The target is the DsbE family thiol:disulfide interchange protein from Rhodospirillaceae; the sequence shown may be one domain of it.

Target sequence: MPSTLIDQPVPPTDLPGLRAGEAPLTDGEIKALAAKAPLLVNVFGSWCVPCRAEHPFLMELQKQGVTIIGLNQRDKPENAKAFLAALGDPFARIGIDAKGTASLEWGVYGVPETFVIDRAGTIRYRHVGAIDAEVLEEKLRPLLKSLAQ

Starting sequence of the binder, a minibinder of 64 residues: MSARQQKYLRIFVRYLEENGFFEDISDKEFEELKKYRKEVLTLKSEEEVKELAKKVLEELKKRR

Structure prediction before any mutation:
Amino acid sequence: MPSTLIDQPVPPTDLPGLRAGEAPLTDGEIKALAAKAPLLVNVFGSWCVPCRAEHPFLMELQKQGVTIIGLNQRDKPENAKAFLAALGDPFARIGIDAKGTASLEWGVYGVPETFVIDRAGTIRYRHVGAIDAEVLEEKLRPLLKSLAQ
Amino acid sequence: MSARQQKYLRIFVRYLEENGFFEDISDKEFEELKKYRKEVLTLKSEEEVKELAKKVLEELKKRR
């Protein structure tokens, strides 16, 4: 797998918002949110079984004040909304990647993936696959704390 | 990916998108496209990237 994505800026992004009244999600908006505090970008879909398994950890992070941006890959908006209604909505912003083109440009290998974005808008870490308790406690929390300083 | 490689990947994806490639793409075809992504990262000019995108567009559409 390419390992060079780390330490690169978030790629150009311009996606329709998912929720009612939600503005388009852009790389400018991702960078603006990240400047306030390091954040996560999570690629997900309602059709994605491992996404269900990681969802409680995303909810936990959101409740603790971590900003999480969702990229909804190759999904139907109504299915994505039902998924979030059933499991809870941890996302500050959600962009619709209906064709999967943003995912390709982000270098996404599969779903789910989670990127850690620092305050400069730089990708600092990429987790492939579902977040579990070990990843949350041993990788994500320490990194988010470190990047916030 | 380097900044150049990211630019090339964007050119590749946008060329396919502008030519309608993604309008009817199956999940299998989407996954196959990820394999071409590796080839894009080896190219040395924007012209080579566009030529690969054109070839991919023609080859994958023919298999439908």

The structures and outcomes below were all computed, not measured: the effect of each change was judged from how favorably a structure prediction model rated the resulting interface.

### Mutant 1: R14V + E23K

The starting design served as the first parent sequence. Against it, this double mutant was predicted to be very harmful, and the parent sequence was kept. Both positions had paired charges with the target. R14, on the binder's first helix, formed a salt bridge with the target's E105, and E23, in the loop after that helix, formed one with the target's K99. Valine has no charge to offer E105, and lysine at 23 would set positive against positive at K99. Those losses probably contributed, but the model did not settle on a placement for the mutant, so its new contacts are unknown and the two changes cannot be separated.

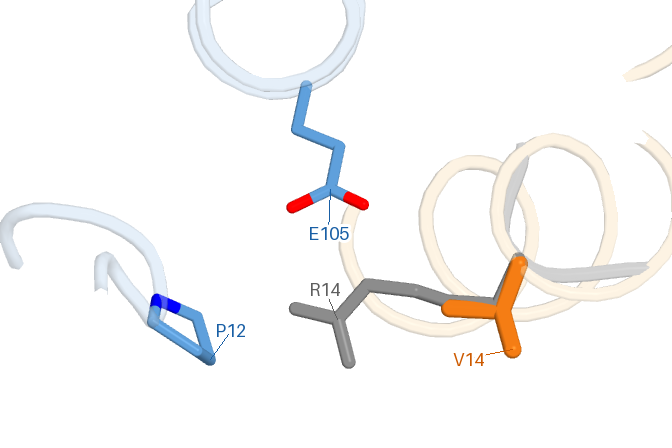
R14V laid onto the parent pose near the target's P12 and E105, with the old side chain in gray, the new one in orange and the target's residues in blue. Dashes in these pictures mark polar contacts in a single prediction; the text goes by what most predictions agree on, which may be fewer bonds.

### Mutant 2: K34F + R37Y

This pair came out far behind in the prediction, so neither change was carried forward. Both residues sit on the binder's second helix. In the parent sequence, the K34 side chain hydrogen-bonded to the backbone of the target's Y109 and lay against that residue. The R37 side chain hydrogen-bonded to the backbone of the target's L104 and V108 and rested against G107. Phenylalanine's side chain cannot form such a hydrogen bond, which may be part of the problem. Tyrosine still can, so the case against R37Y is less clear. The mutant had no reliable predicted pose to show what replaced the old contacts.

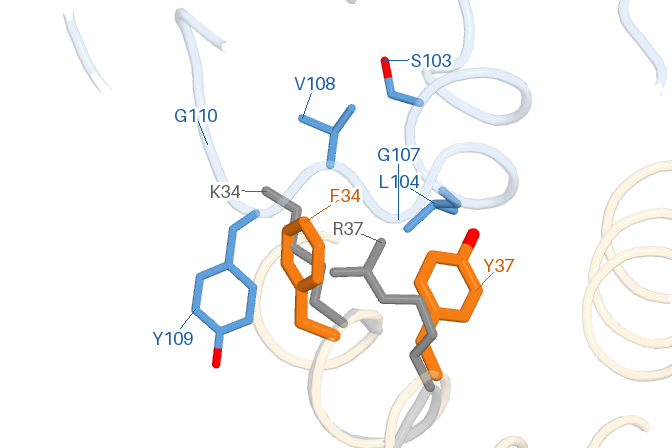
K34F and R37Y laid onto the parent pose, with the target's S103, L104, G107, V108, Y109 and G110.

### Mutant 3: L33I + K34L

Here the mutant was expected to be a weaker binder, and the parent sequence stayed in place. L33, on the second helix, touched the target's L104, and isoleucine kept that contact. The neighboring change altered more: L34 gave up the hydrogen bond to the backbone of Y109, along with the contact to that residue, and turned to L104 instead. Elsewhere, the salt bridge between the binder's E17 and the target's K99 disappeared. A likely reason for the drop is that leucine, being nonpolar, could not replace lysine's hydrogen bond, although L33I was present too and its share is unknown.

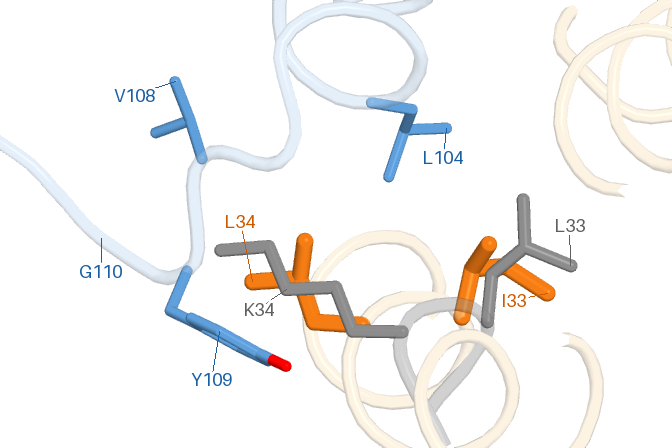
L33I and K34L beside the target's L104, V108, Y109 and G110.

### Mutant 4: R14Y

Tested alone, R14Y was predicted to be very harmful, and the parent sequence did not change. This mutant isolates position 14, where arginine had formed the salt bridge with the target's E105. Tyrosine is large and can form hydrogen bonds, but it carries no positive charge under ordinary conditions. The probable reason for the loss is that an acidic partner was left without its opposite charge. As the model gave no trustworthy pose, it cannot be said where the tyrosine would go.

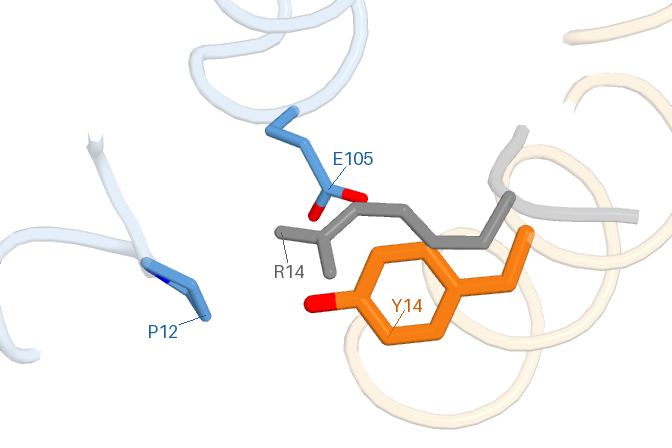
R14Y near the target's P12 and E105.

### Mutant 5: L9N + I25L

This double mutant was predicted to be harmless, about level with the parent sequence, and was not carried forward. L9, on the first helix, had lain against the target's E105. Asparagine's side chain instead formed a hydrogen bond to the backbone of the target's L104. I25 is in the loop before the second helix, and its own backbone hydrogen-bonded to the target's R74. Leucine kept that bond, as expected when the side chain is not the part making it. The backbone of the binder's S26 gained a bond to R74 as well, while V13 lost its contact with E105 and E17 its salt bridge with K99. These gains and losses may have roughly balanced.

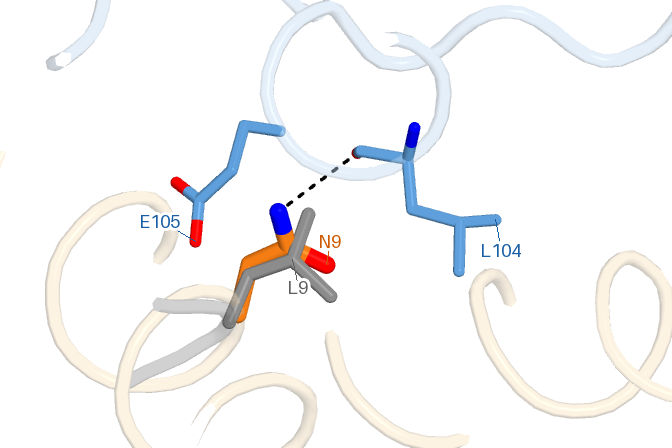
L9N beside the target's L104 and E105.

### Mutant 6: R10Y + E23Q

The prediction put this mutant far behind, and the parent sequence was retained. R10, on the first helix, had rested against the target's P12, while E23 had held its salt bridge with K99. Glutamine is close to glutamate in size but neutral, so it could not keep the charge pairing, which is a plausible part of the loss. What tyrosine did at position 10 is unknown, since the predicted pose was unreliable. The result belongs to the pair, not to either change alone.

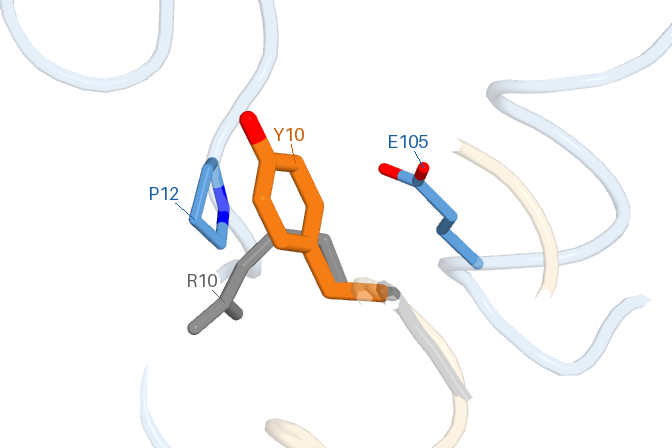
R10Y laid onto the parent pose near the target's P12 and E105.

### Mutant 7: E17D + L41I

This mutant came out ahead in the prediction and became the new parent sequence, so both changes were carried forward. Position 17 is on the first helix, facing the target's K99. Aspartate is shorter than glutamate but has the same negative charge, and the salt bridge with K99 was kept. Position 41, on the second helix, had no steady contact with the target before or after. The listed contacts therefore do not explain the gain, nor do they show which change was responsible.

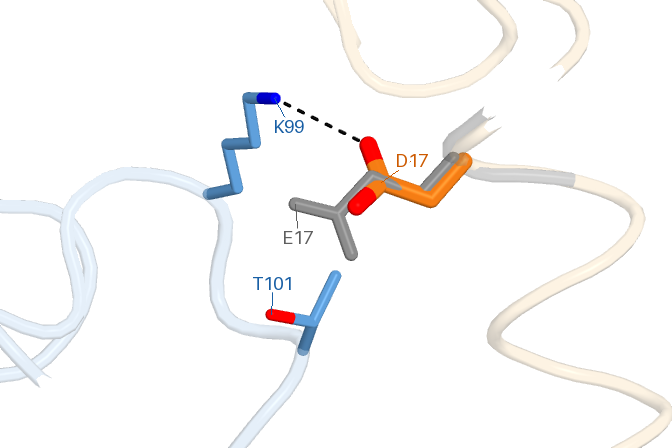
E17D beside the target's K99 and T101.

### Mutant 8: F30Y

F30Y was predicted to be helpful, and it joined E17D and L41I in the parent sequence. On the second helix, F30 had lain against the target's Q73, R74, G100 and L104. Tyrosine kept all of these except Q73 and added a side-chain hydrogen bond to the backbone of G100. Its hydroxyl group is the likely reason for the improvement: it adds polarity while the aromatic ring remains. There were smaller shifts too, with the binder's M1 gaining a contact with the target's S3 and L33 losing its contact with L104.

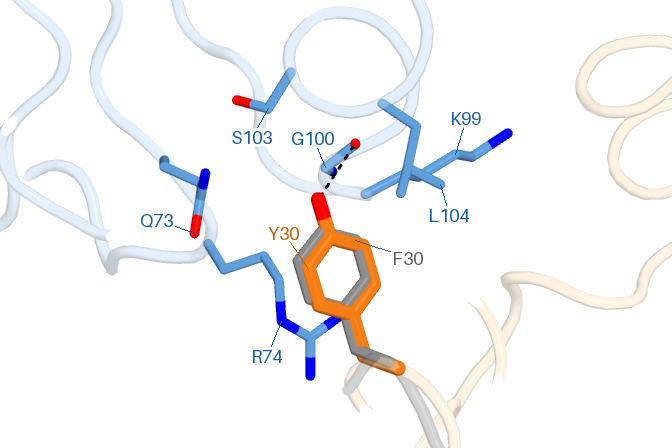
F30Y among the target's Q73, R74, K99, G100, S103 and L104.

### Mutant 9: E18K + L60F

The next double mutant was expected to be a stronger binder than its parent sequence, and both changes were carried forward. Neither position explains why. Position 18, on the first helix, and position 60, on the third, had no steady contact with the target before or after the changes. The only recorded difference at the interface was a loss, the contact between the binder's M1 and the target's S3. The gain must be taken as a property of the pair, with its cause open.

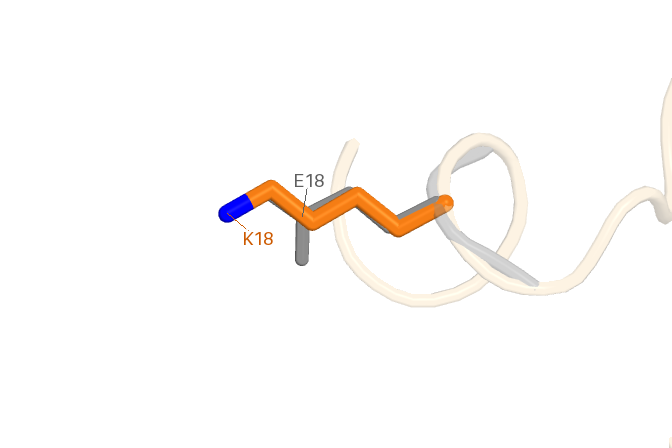
E18K, with no target residue close enough to be drawn.

### Mutant 10: R14Y + K38I

Against the improved parent sequence, this mutant was predicted to be harmful, and it was set aside. Tyrosine again replaced the arginine that paired with the target's E105, and this time the model placed it without any steady target contact. K38, on the second helix, had lain against the target's M1, and isoleucine made only a slight contact there. The missing salt bridge at 14 is the likelier reason, in line with the earlier R14Y mutant, though K38I may have added to the loss.

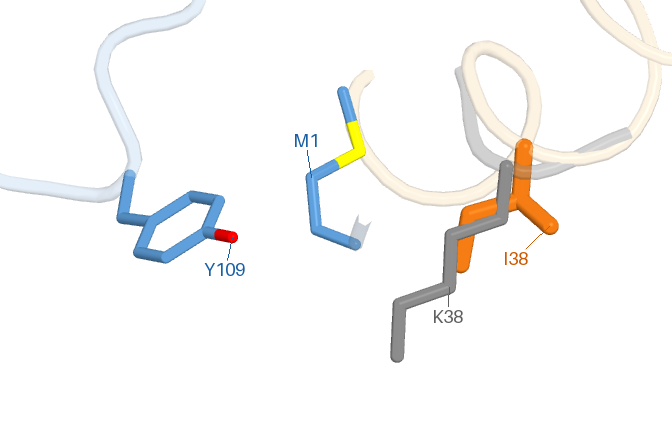
K38I near the target's M1 and Y109.

### Mutant 11: A3S + R14N

This mutant came out behind in the prediction, so the parent sequence stood. A3, near the start of the first helix, had only a slight contact with the target's Q8, and serine did no more. At position 14, asparagine was left with only a marginal contact to E105 in place of the salt bridge. Asparagine is polar but neutral, which suggests that polarity alone does not meet the need here. A new contact between the binder's K34 and the target's L104 did not make up the difference.

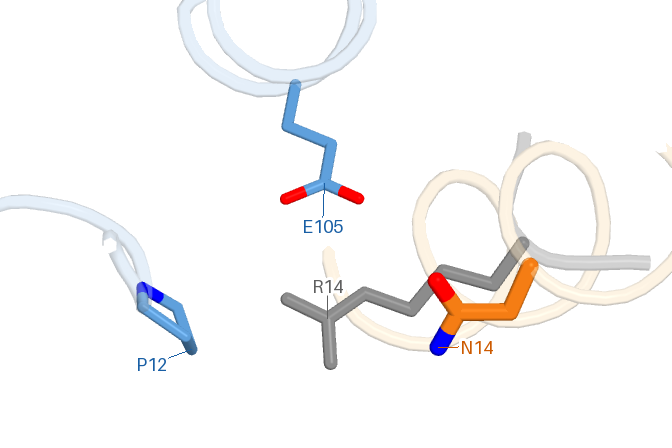
R14N near the target's P12 and E105.

### Mutant 12: S2A + S26T

These two changes were predicted to be harmless together, leaving the mutant about even with the parent sequence, which was kept. S2, in the loop at the start of the binder, had no steady target contact, whereas the small, nonpolar alanine touched the target's Q8. S26, in the loop before the second helix, was only loosely in contact with R74, and threonine stayed that way. Elsewhere, the side chains of Q6 and R14 gained hydrogen bonds to the backbone of the target's P9 and P12, while L9 lost its contact with E105. The contacts do not say why the gains failed to count for more.

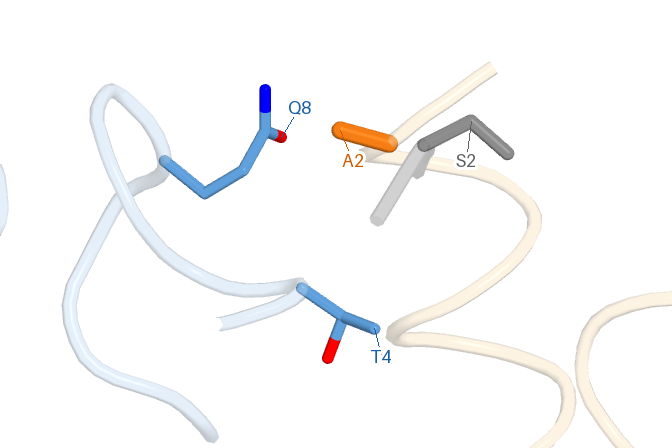
S2A near the target's T4 and Q8.

### Mutant 13: L9R + E31D

The outcome was a predicted weaker binder, and the parent sequence carried on. At position 9, arginine touched more of the target than leucine had, reaching L104 and G107 as well as E105. On the second helix, E31 had brushed the target's Y109, and the shorter aspartate lost even that. The binder's R37 also lost its hydrogen bond to the backbone of L104, which may be why the extra contact at position 9 did not pay off. More contact is not always better contact.

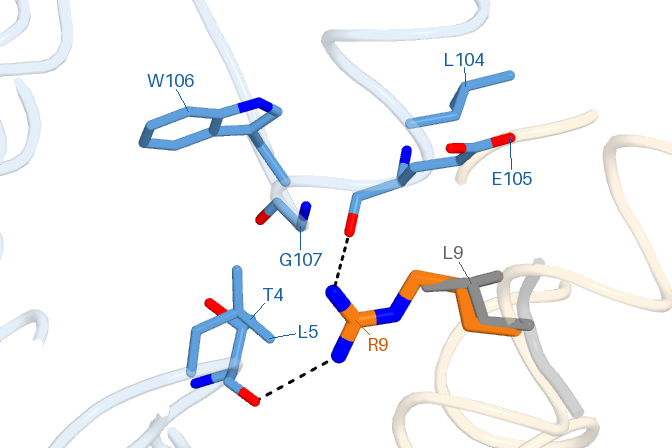
L9R among the target's T4, L5, L104, E105, W106 and G107.

### Mutant 14: Y30W

Changing Y30 to tryptophan was predicted to be very harmful, and the tyrosine stayed. W30 still lay against the target's R74, G100 and L104, but the hydrogen bond to the backbone of G100 was gone. Two others went with it: the one from the backbone of the binder's I25 to R74, and the one from the side chain of R37 to the backbone of L104. K34 gained a contact with L104. Tryptophan is larger than either tyrosine or phenylalanine, and its bulk may have disturbed the surrounding interface.

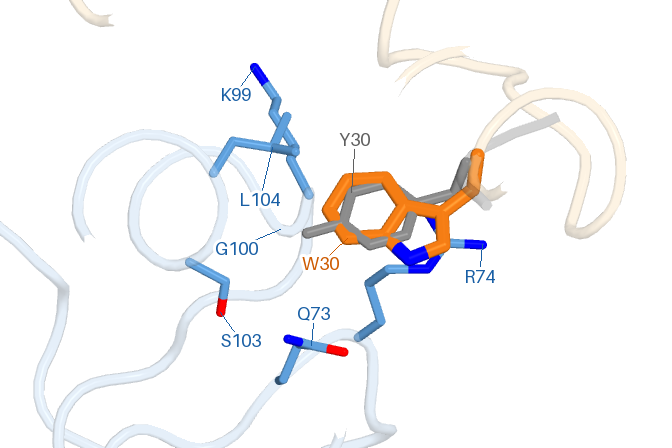
Y30W among the target's Q73, R74, K99, G100, S103 and L104.

### Mutant 15: K38Y

K38Y was predicted to be harmless: it neither gained nor lost noticeably, and the parent sequence kept its lysine. The lysine had lain against the target's M1, and tyrosine held that contact while also reaching P2. Both side chains are long enough to cover this edge of the site, which may be why the swap was tolerated.

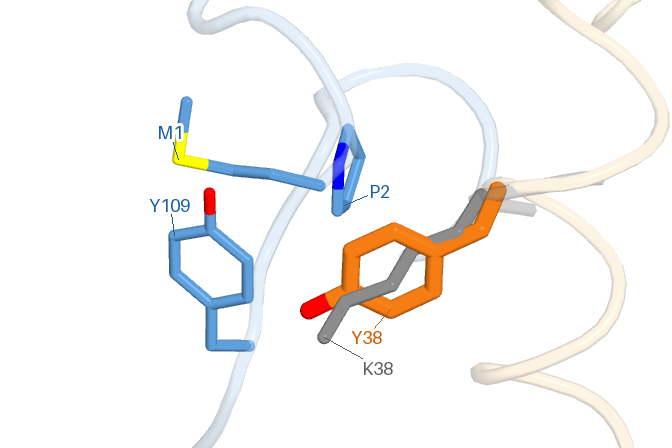
K38Y near the target's M1, P2 and Y109.

### Mutant 16: I25F + D27E

This mutant came out far behind in the prediction, and neither change was adopted. The backbone of I25 had hydrogen-bonded to the target's R74, and D27, at the start of the second helix, had formed a salt bridge with the same residue. Glutamate has the same charge as aspartate, so lost charge does not account for the result. The larger phenylalanine or the longer acid may have fitted poorly, but without a dependable pose the cause stays unresolved.

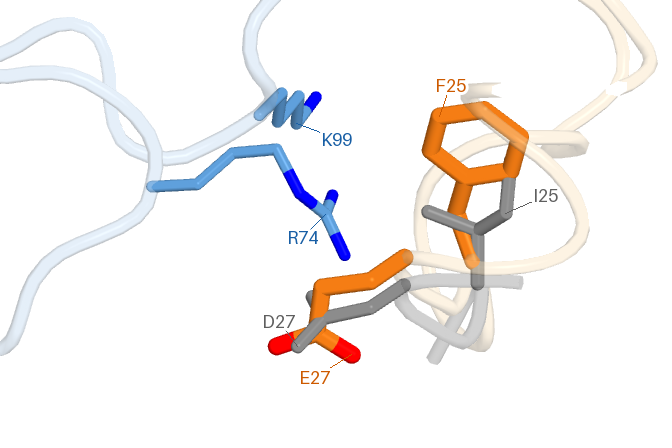
I25F and D27E laid onto the parent pose near the target's R74 and K99.

### The final design

The best design carried E17D, L41I, F30Y, E18K and L60F, and was predicted to be a far stronger binder than the starting design.

Final sequence of the binder: MSARQQKYLRIFVRYLDKNGFFEDISDKEYEELKKYRKEVITLKSEEEVKELAKKVLEEFKKRR

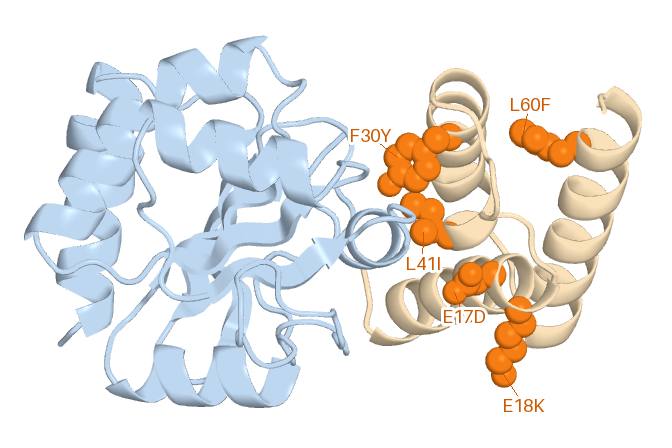
The whole final complex, with the target in pale blue, the binder in pale orange and the side chains that differ from the start as orange spheres.

### What this target wants from a binder

The predictions favor matching the target's charges. Position 14 is the clearest case: arginine pairs with E105, and valine, tyrosine and asparagine all came out behind, with tyrosine doing so even alone. An acid at 17 suits K99, and either length can form the salt bridge. Keeping the acids at 23, facing K99, and at 27, facing R74, also looks prudent, though both were changed only alongside other residues.

Position 30 favors tyrosine, an aromatic ring with a hydroxyl group that reaches the backbone of G100. Phenylalanine was weaker in the prediction and tryptophan much weaker. Lysine at 34 and arginine at 37 are worth keeping for their hydrogen bonds to the target's backbone, with the caution that neither was tested alone.

Other places were more forgiving. Position 38 accepted lysine or tyrosine against M1. Position 9 tolerated asparagine in one pair, while arginine belonged to a pair that fell behind. Changes away from the interface, at 18, 41 and 60, appeared in mutants that improved, for reasons the contacts do not reveal.

The main things to avoid are removing the positive charge at 14, crowding position 30, and assuming that a larger side chain or an additional contact will improve binding.